Side-chain recognition in a minibinder for a HicB-like antitoxin

A histidine on a β-strand marks the binding site on this target, a HicB-like antitoxin domain-containing protein from a toxin-antitoxin system. Around it lie other strands, a helix and loops rich in acidic residues. The starting design was a helical minibinder of 91 residues. All structures and outcomes described here were computed, and none was measured in the laboratory.

Target sequence: MLDFNVIIRKGEDEFFISEVVEIPGCHTQGKTIDELMERTREAIELCLEDREEEDMNLKFVGLQKIEVENGQVASNYTN

Starting binder sequence: MRDKEEVKKVEEKLEKAMEELIRELAEEDYSSILDEKDIKLLKKAFKVELKLLVRYFEKNPDVSKEDIEKEFNRFLYTIVDLMIERKLEEQ

Folding the sequences together gives this model.
Amino acid sequence: MLDFNVIIRKGEDEFFISEVVEIPGCHTQGKTIDELMERTREAIELCLEDREEEDMNLKFVGLQKIEVENGQVASNYTN
Amino acid sequence: MRDKEEVKKVEEKLEKAMEELIRELAEEDYSSILDEKDIKLLKKAFKVELKLLVRYFEKNPDVSKEDIEKEFNRFLYTIVDLMIERKLEEQ
Repeated sequence: MLDFNVIIRKGEDEFFISEVVEIPGCHTQGKTIDELMERTREAIELCLEDREEEDMNLKFVGLQKIEVENGQVASNYTN
Repeated sequence: MRDKEEVKKVEEKLEKAMEELIRELAEEDYSSILDEKDIKLLKKAFKVELKLLVRYFEKNPDVSKEDIEKEFNRFLYTIVDLMIERKLEEQ
């Protein structure tokens, strides 16, 4: 079973946009998160049908969220 | 299910819109920001979304041709704007 990592962004007009990290150029959109994930699954399936071998060589290592507040660095420290 | 001829007409119209935007992206306004690799990725994204929307149109008889065209055009410009934003952030 292949696992893929999906970045979700909110676009204009209340639409969500996906990007599949392991497959460059694999994007779609949806009006809800549920719709987006269904369309993203379909987009991945289509990319796998037409995939070139190099498209599958990327490895996802993680996402790190960094928050910045209008010229200040968020001062959140774990005690 | 939709009539196959109706689906093919929608598919051809979406393909025409995609090809028109691709030609526009090669013009001077965009070529100073987007390189050939960027355009290749955009073409891939456009083609994938086109296939998804054609399948969606085929399977959902309550969705109009105009709705599909509107969604596709939204996607085309949204993904172009995203790519441009990324390239500008790299400068």

Binder helix 3 lay along the target helix bearing R39, A43 and L46 and reached the loop at P24 and G25. Binder helix 4 crossed the target strands bearing I17, H27 and Q29. Every swap was made in the binder, and each mutant was compared with its parent, the best design up to that point.

1. R74H replaced a helix 4 arginine that lay against target D13 and F15 and formed a salt bridge with D13. The modelled interface improved, and the mutant became the parent. H74 kept both neighbours and hydrogen-bonded to target D13 and Q29, while binder K40 gained a salt bridge to target E54. The compact imidazole probably suited this spot because it could link loop and strand while staying against the phenylalanine.

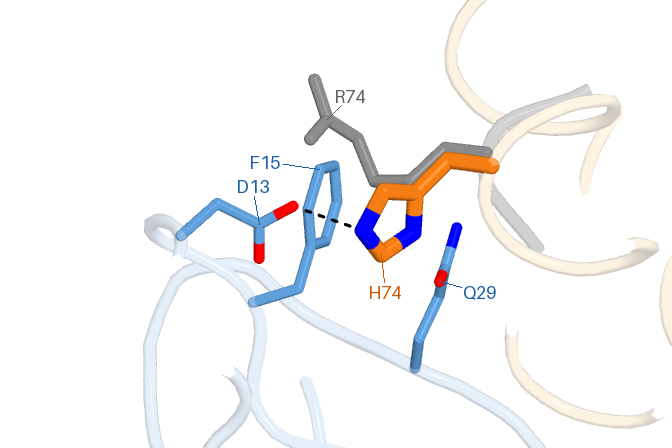
R74H with target D13, F15 and Q29, showing the old side chain in gray, the new one in orange and target residues in blue. Throughout, dashed lines are the polar contacts of just the one model drawn; the text counts only contacts that most of the models share.

2. K44R/E58Y combined swaps in helix 3. K44 had hydrogen-bonded to the backbone of target P24, touched G25 and C47 and paired with D55, whereas E58 had no lasting target contact. The pair was predicted to be beneficial and was carried forward. R44 retained the lysine's contacts, added a hydrogen bond to the target D50 backbone and reached E52, and binder K40 switched from target E54 to E52. Y58 stayed clear of the target. The extra donors of a guanidinium group offer a plausible explanation, although neither swap was tried alone.

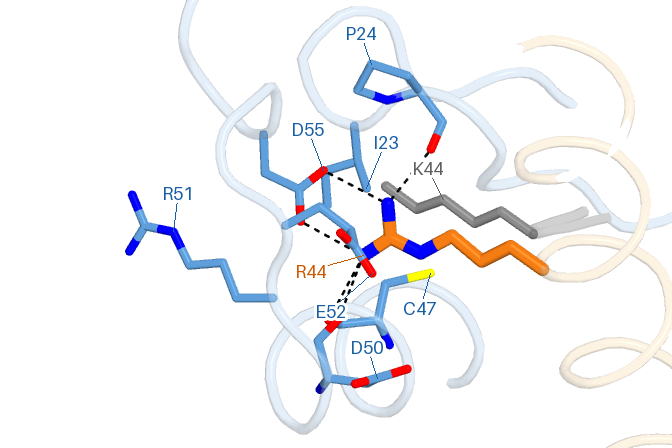
K44R among target P24, C47, D50, E52 and D55.

3. D29E/F72Y altered positions in helices 2 and 4, neither in steady contact with the target. The predicted effect was neutral, so the parent stood. The new side chains also remained out of contact, as might be expected of conservative swaps away from the interface.

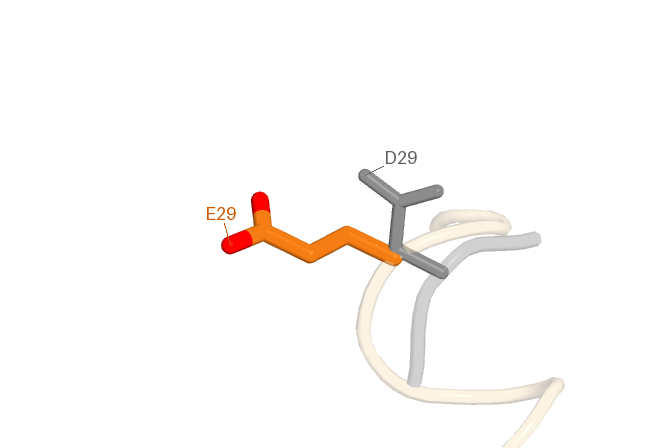
D29E, with no target residue near enough to be drawn.

4. K37R/L53D/E71D/M83F spanned both interface helices. K37 and M83 had no stable partners, and L53 only grazed target R39. E71 had touched target F15, made a backbone hydrogen bond with Q29 and paired with R39. The modelled interface improved, and this mutant took over as parent. R37 formed a salt bridge with target E54, and F83 settled against target H27. D71 kept its F15 and Q29 contacts but paired with target K31, while D53 and the unchanged binder E49 engaged R39. Binder H74 lost its packing against target D13 but kept the hydrogen bond. Better charge matching and added cover for the target histidine may both have helped, but the contributions could not be separated.

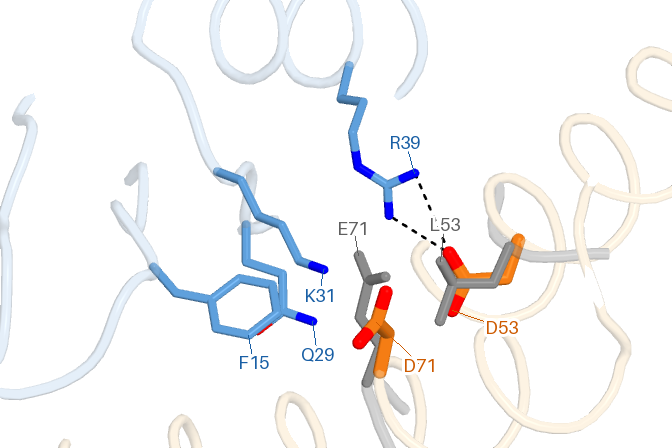
E71D and L53D beside target F15, Q29, K31 and R39.

5. F75N exchanged the helix 4 phenylalanine that rested across target H27, T28 and Q29. The swap was predicted to be strongly deleterious and was discarded. N75 hydrogen-bonded to target Q29 but no longer covered H27 or T28, and binder D71 lost its hold on target F15 and Q29. New salt bridges appeared at binder K40 and R55. Evidently these polar gains could not replace a broad ring lying on the strand.

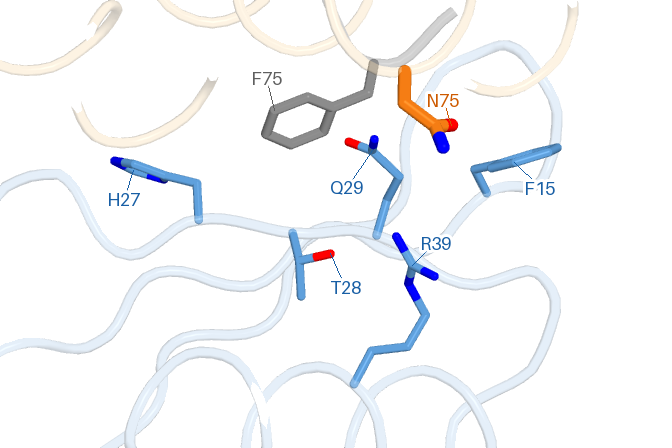
F75N near target F15, H27, T28, Q29 and R39.

6. D53E lengthened the acid paired with target R39. The modelled interface was essentially unchanged, and D53 was retained. E53 made the same salt bridge, although binder D71 lost its link to target K31. Either acid seemed able to reach the flexible arginine.

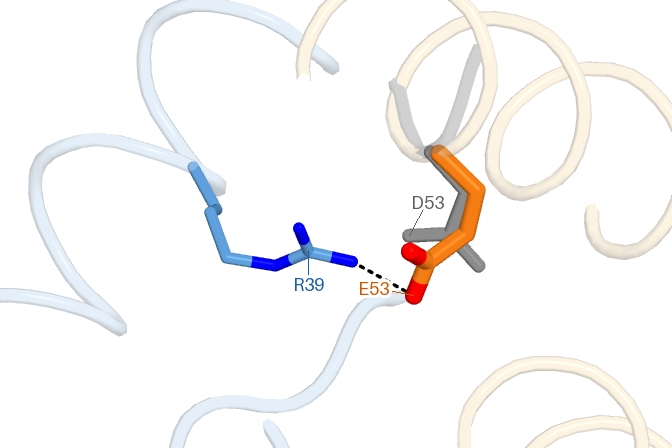
D53E with target R39.

7. V48A/I79S trimmed hydrophobic residues that touched target A43 and H27, respectively. The modelled interface deteriorated, leaving the parent in place. A48 contacted target L46 instead, and S79 hydrogen-bonded to H27 while staying against it. Binder R44 lost its contacts with target D50 and E52. Reduced nonpolar bulk was a likely cost, though it could not be assigned to either position.

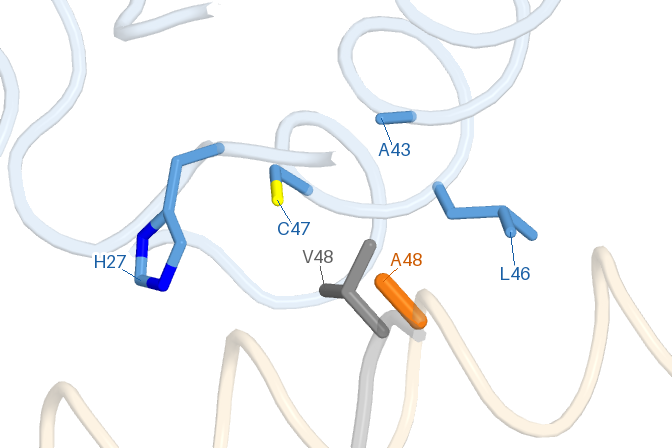
V48A near target H27, A43, L46 and C47.

8. R37K/E49D/L82M/R86S acted mostly on charged residues. R37 had paired with target E54, and E49 had bonded to target T28 and R39. L82 touched target R9, and R86 paired with target E19 while sitting near the like charge of R9. The combination was predicted to be deleterious and was not kept. D49 preserved the glutamate's interactions and M82 moved to target I17, but K37 only brushed E54 and S86 had no steady partner. Binder R44 again let go of target D50 and E52. The lost salt bridges may have outweighed any relief from repulsion near R9.

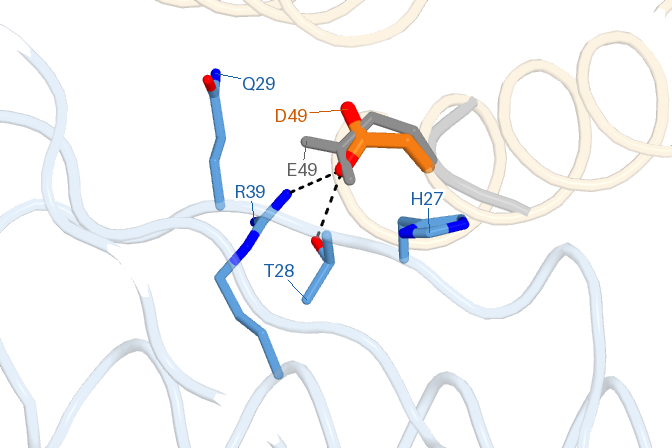
E49D beside target H27, T28, Q29 and R39.

9. L41K/R44Y/A45H/R55W rewrote much of the face of helix 3. L41 had lain against target P24 and G25, R44 had linked that loop to the acidic stretch from D50 to D55, A45 had touched H27 and R55 had touched L46. The prediction was strongly deleterious, and the mutant was dropped. It could not be placed reliably on the target, so its contacts were unknown. Loss of the arginine network and crowding at position 45 were both possible causes.

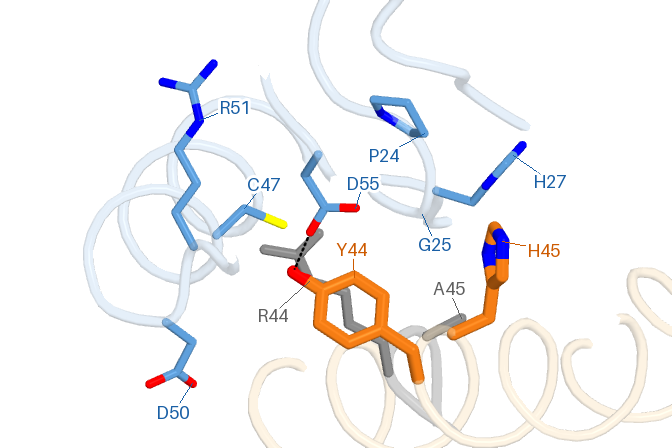
R44Y and A45H with target P24, G25, H27, D50 and D55.

10. F75M put a flexible, nonpolar chain in place of the ring over target H27, T28 and Q29. The modelled interface deteriorated sharply, and F75 stayed. M75 touched the same target residues, so the contacts alone did not explain the loss. Together with the asparagine result, this suggested that the flat, rigid shape of phenylalanine mattered beyond its hydrophobicity.

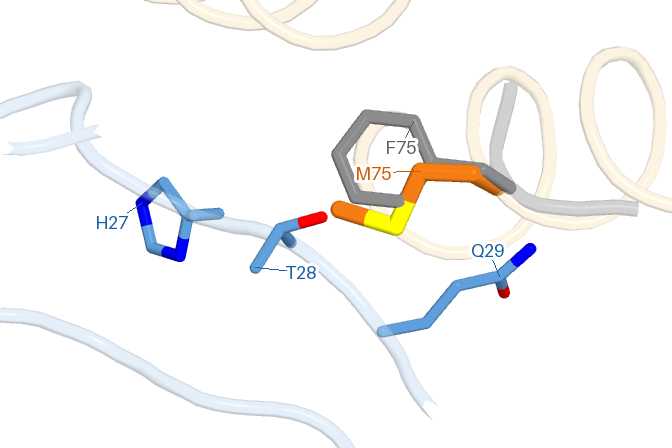
F75M against target H27, T28 and Q29.

11. V48W/R55A/H74F/F83L changed the residues touching target A43, L46, the D13/F15/Q29 patch and H27, respectively. This set was predicted to be highly deleterious and was rejected. No dependable binding arrangement emerged. Tryptophan may have been too large for the valine's place, and phenylalanine could not supply the side-chain hydrogen bonds of H74, but neither explanation was tested separately.

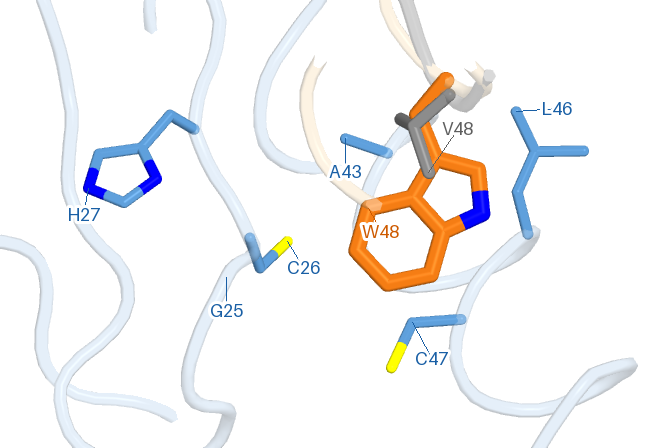
V48W among target G25, H27, A43, L46 and C47.

12. E49L removed the carboxylate that hydrogen-bonded to target T28 and paired with R39. The modelled interface deteriorated markedly, so the parent was kept. L49 made only glancing contact with R39. Binder R44, L52 and D71 also lost interactions with target D50, R39 and K31, respectively. A hydrocarbon side chain presumably left the threonine hydroxyl and the arginine charge less well satisfied.

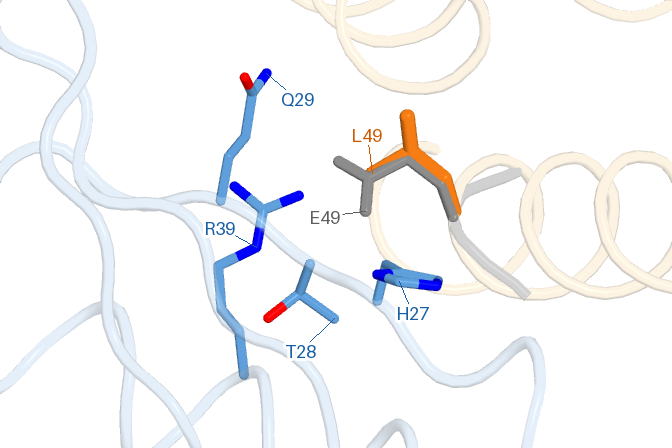
E49L near target H27, T28, Q29 and R39.

13. A45G/D53W replaced the alanine against target H27 and the aspartate paired with target R39. A strongly deleterious effect was predicted, and neither swap was adopted. The binder's position on the target became uncertain. Glycine can destabilize a helix, and tryptophan put bulk where an acid had met the arginine, so either or both could have been responsible.

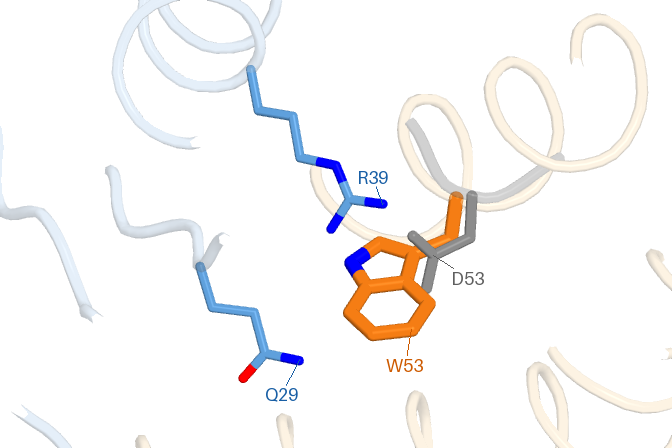
D53W beside target Q29 and R39.

14. L52M varied the leucine nestled among target T28, R39, E42 and L46. It was predicted to be neutral, and the leucine remained. M52 traded target L46 for A43, while binder V48 picked up L46 and binder R55 paired with target E42. This patch apparently accepted either nonpolar chain with minor rearrangement.

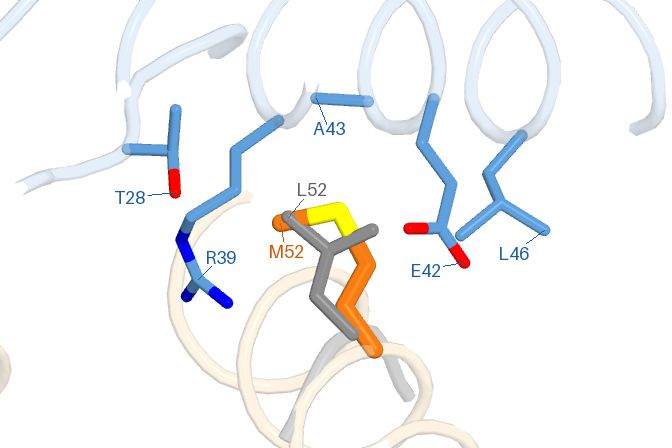
L52M among target T28, R39, E42, A43 and L46.

15. L41Y/R44I/L52K/F75E altered the leucine at target P24 and G25, the arginine at the acidic loop, the leucine against the target helix and the ring over H27 to Q29. The modelled interface deteriorated severely, and the parent was unchanged. The mutant found no trustworthy placement. Losing F75 had already been costly by itself, and the charges introduced at formerly nonpolar positions may have added to the damage.

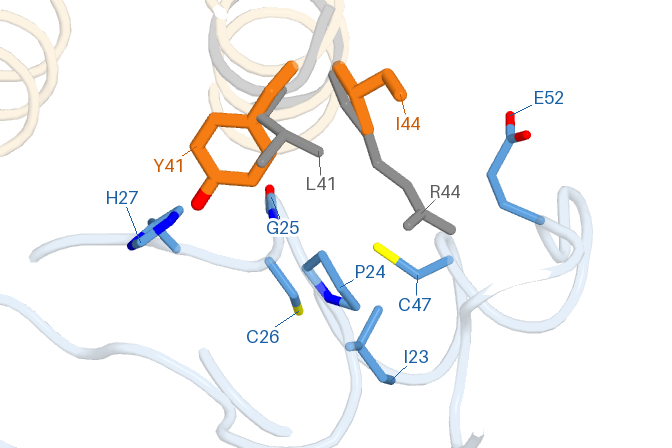
R44I and L41Y, laid onto the parent's pose, near target P24, G25, H27, C47 and E52.

16. R44I/L52H/D71N/F83Q changed the same arginine and the leucine on the target helix, along with the aspartate at target F15, Q29 and K31 and the ring against H27. The outcome was predicted to be strongly deleterious, and the mutant was set aside. The binder shifted on the target. I44 met target A43, L46 and C47, H52 hydrogen-bonded to E42, Q83 bonded to the G25 backbone, and N71 only skimmed F15 and Q29. Binder L41 lost target P24, and binder E49 lost T28. The new contacts seemed to reflect a displaced, poorer fit, for which no single swap could be blamed.

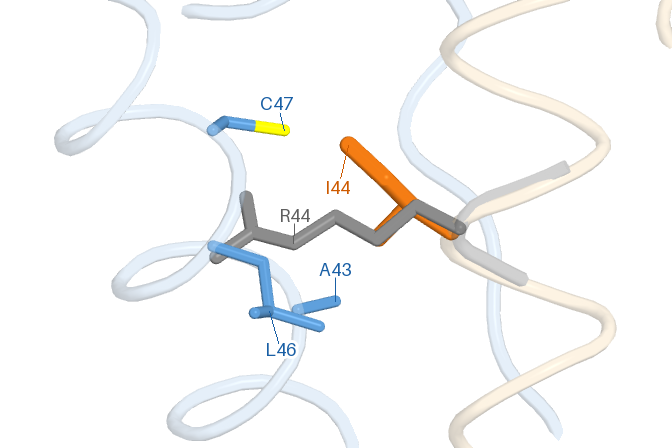
R44I with target A43, L46 and C47, with the parent laid onto the new pose.

17. I79L substituted an isomer for the isoleucine touching target H27. The modelled interface neither improved nor deteriorated appreciably, and I79 was kept. L79 touched the same histidine, suggesting that the exact branching mattered little here.

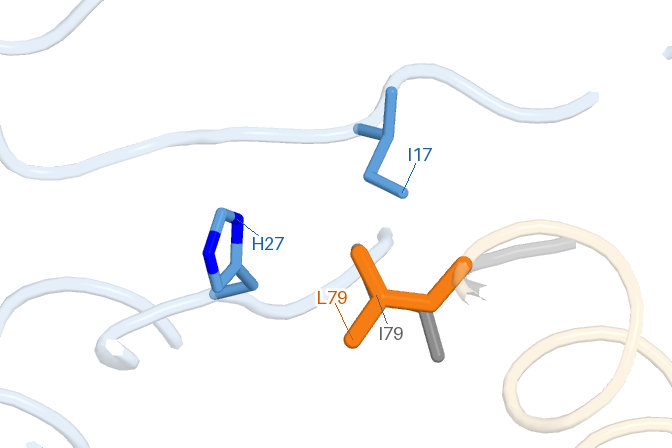
I79L beside target I17 and H27.

The best design overall was mutant 4, which carried K37R/K44R/L53D/E58Y/E71D/R74H/M83F relative to the start. Its modelled interface was far better than the original and was predicted with confidence.

Final binder sequence: MRDKEEVKKVEEKLEKAMEELIRELAEEDYSSILDERDIKLLKRAFKVELKLDVRYFYKNPDVSKEDIEKDFNHFLYTIVDLFIERKLEEQ

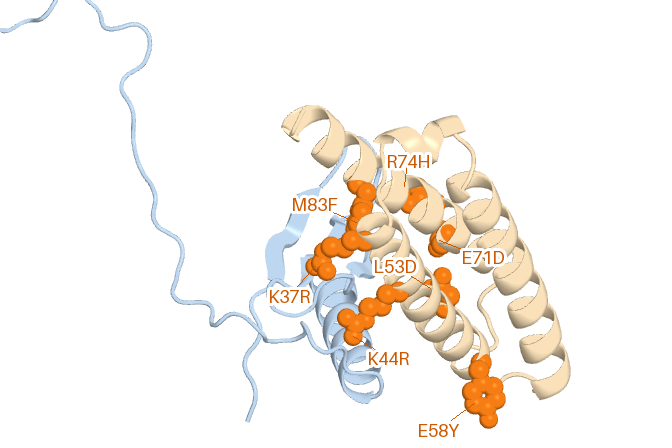
The final complex, with the target in pale blue, the binder in pale orange and side chains that differ from the start as orange spheres.

For this target, the predictions favored a nonpolar centre surrounded by matched polar groups. The clearest evidence, from single swaps, supported binder F75 across target H27 to Q29, an acid at binder position 49 for target T28 and R39, and histidine over arginine at position 74, between target D13, F15 and Q29. Binder position 52 accepted leucine or methionine, position 79 isoleucine or leucine, and position 53 either acid.

Combined swaps gave less direct support to binder R44 and R37 facing the target's acidic loop, D71 near target K31, R86 near target E19, and F83 against target H27. Binder L41, A45 and V48 completed the nonpolar face. The predictions argued against replacing the ring at 75 with a polar or flexible chain, or making position 49 hydrophobic. More tentatively, they disfavored shrinking 48 and 79 together, crowding 45 or 48, and removing the arginine at 44.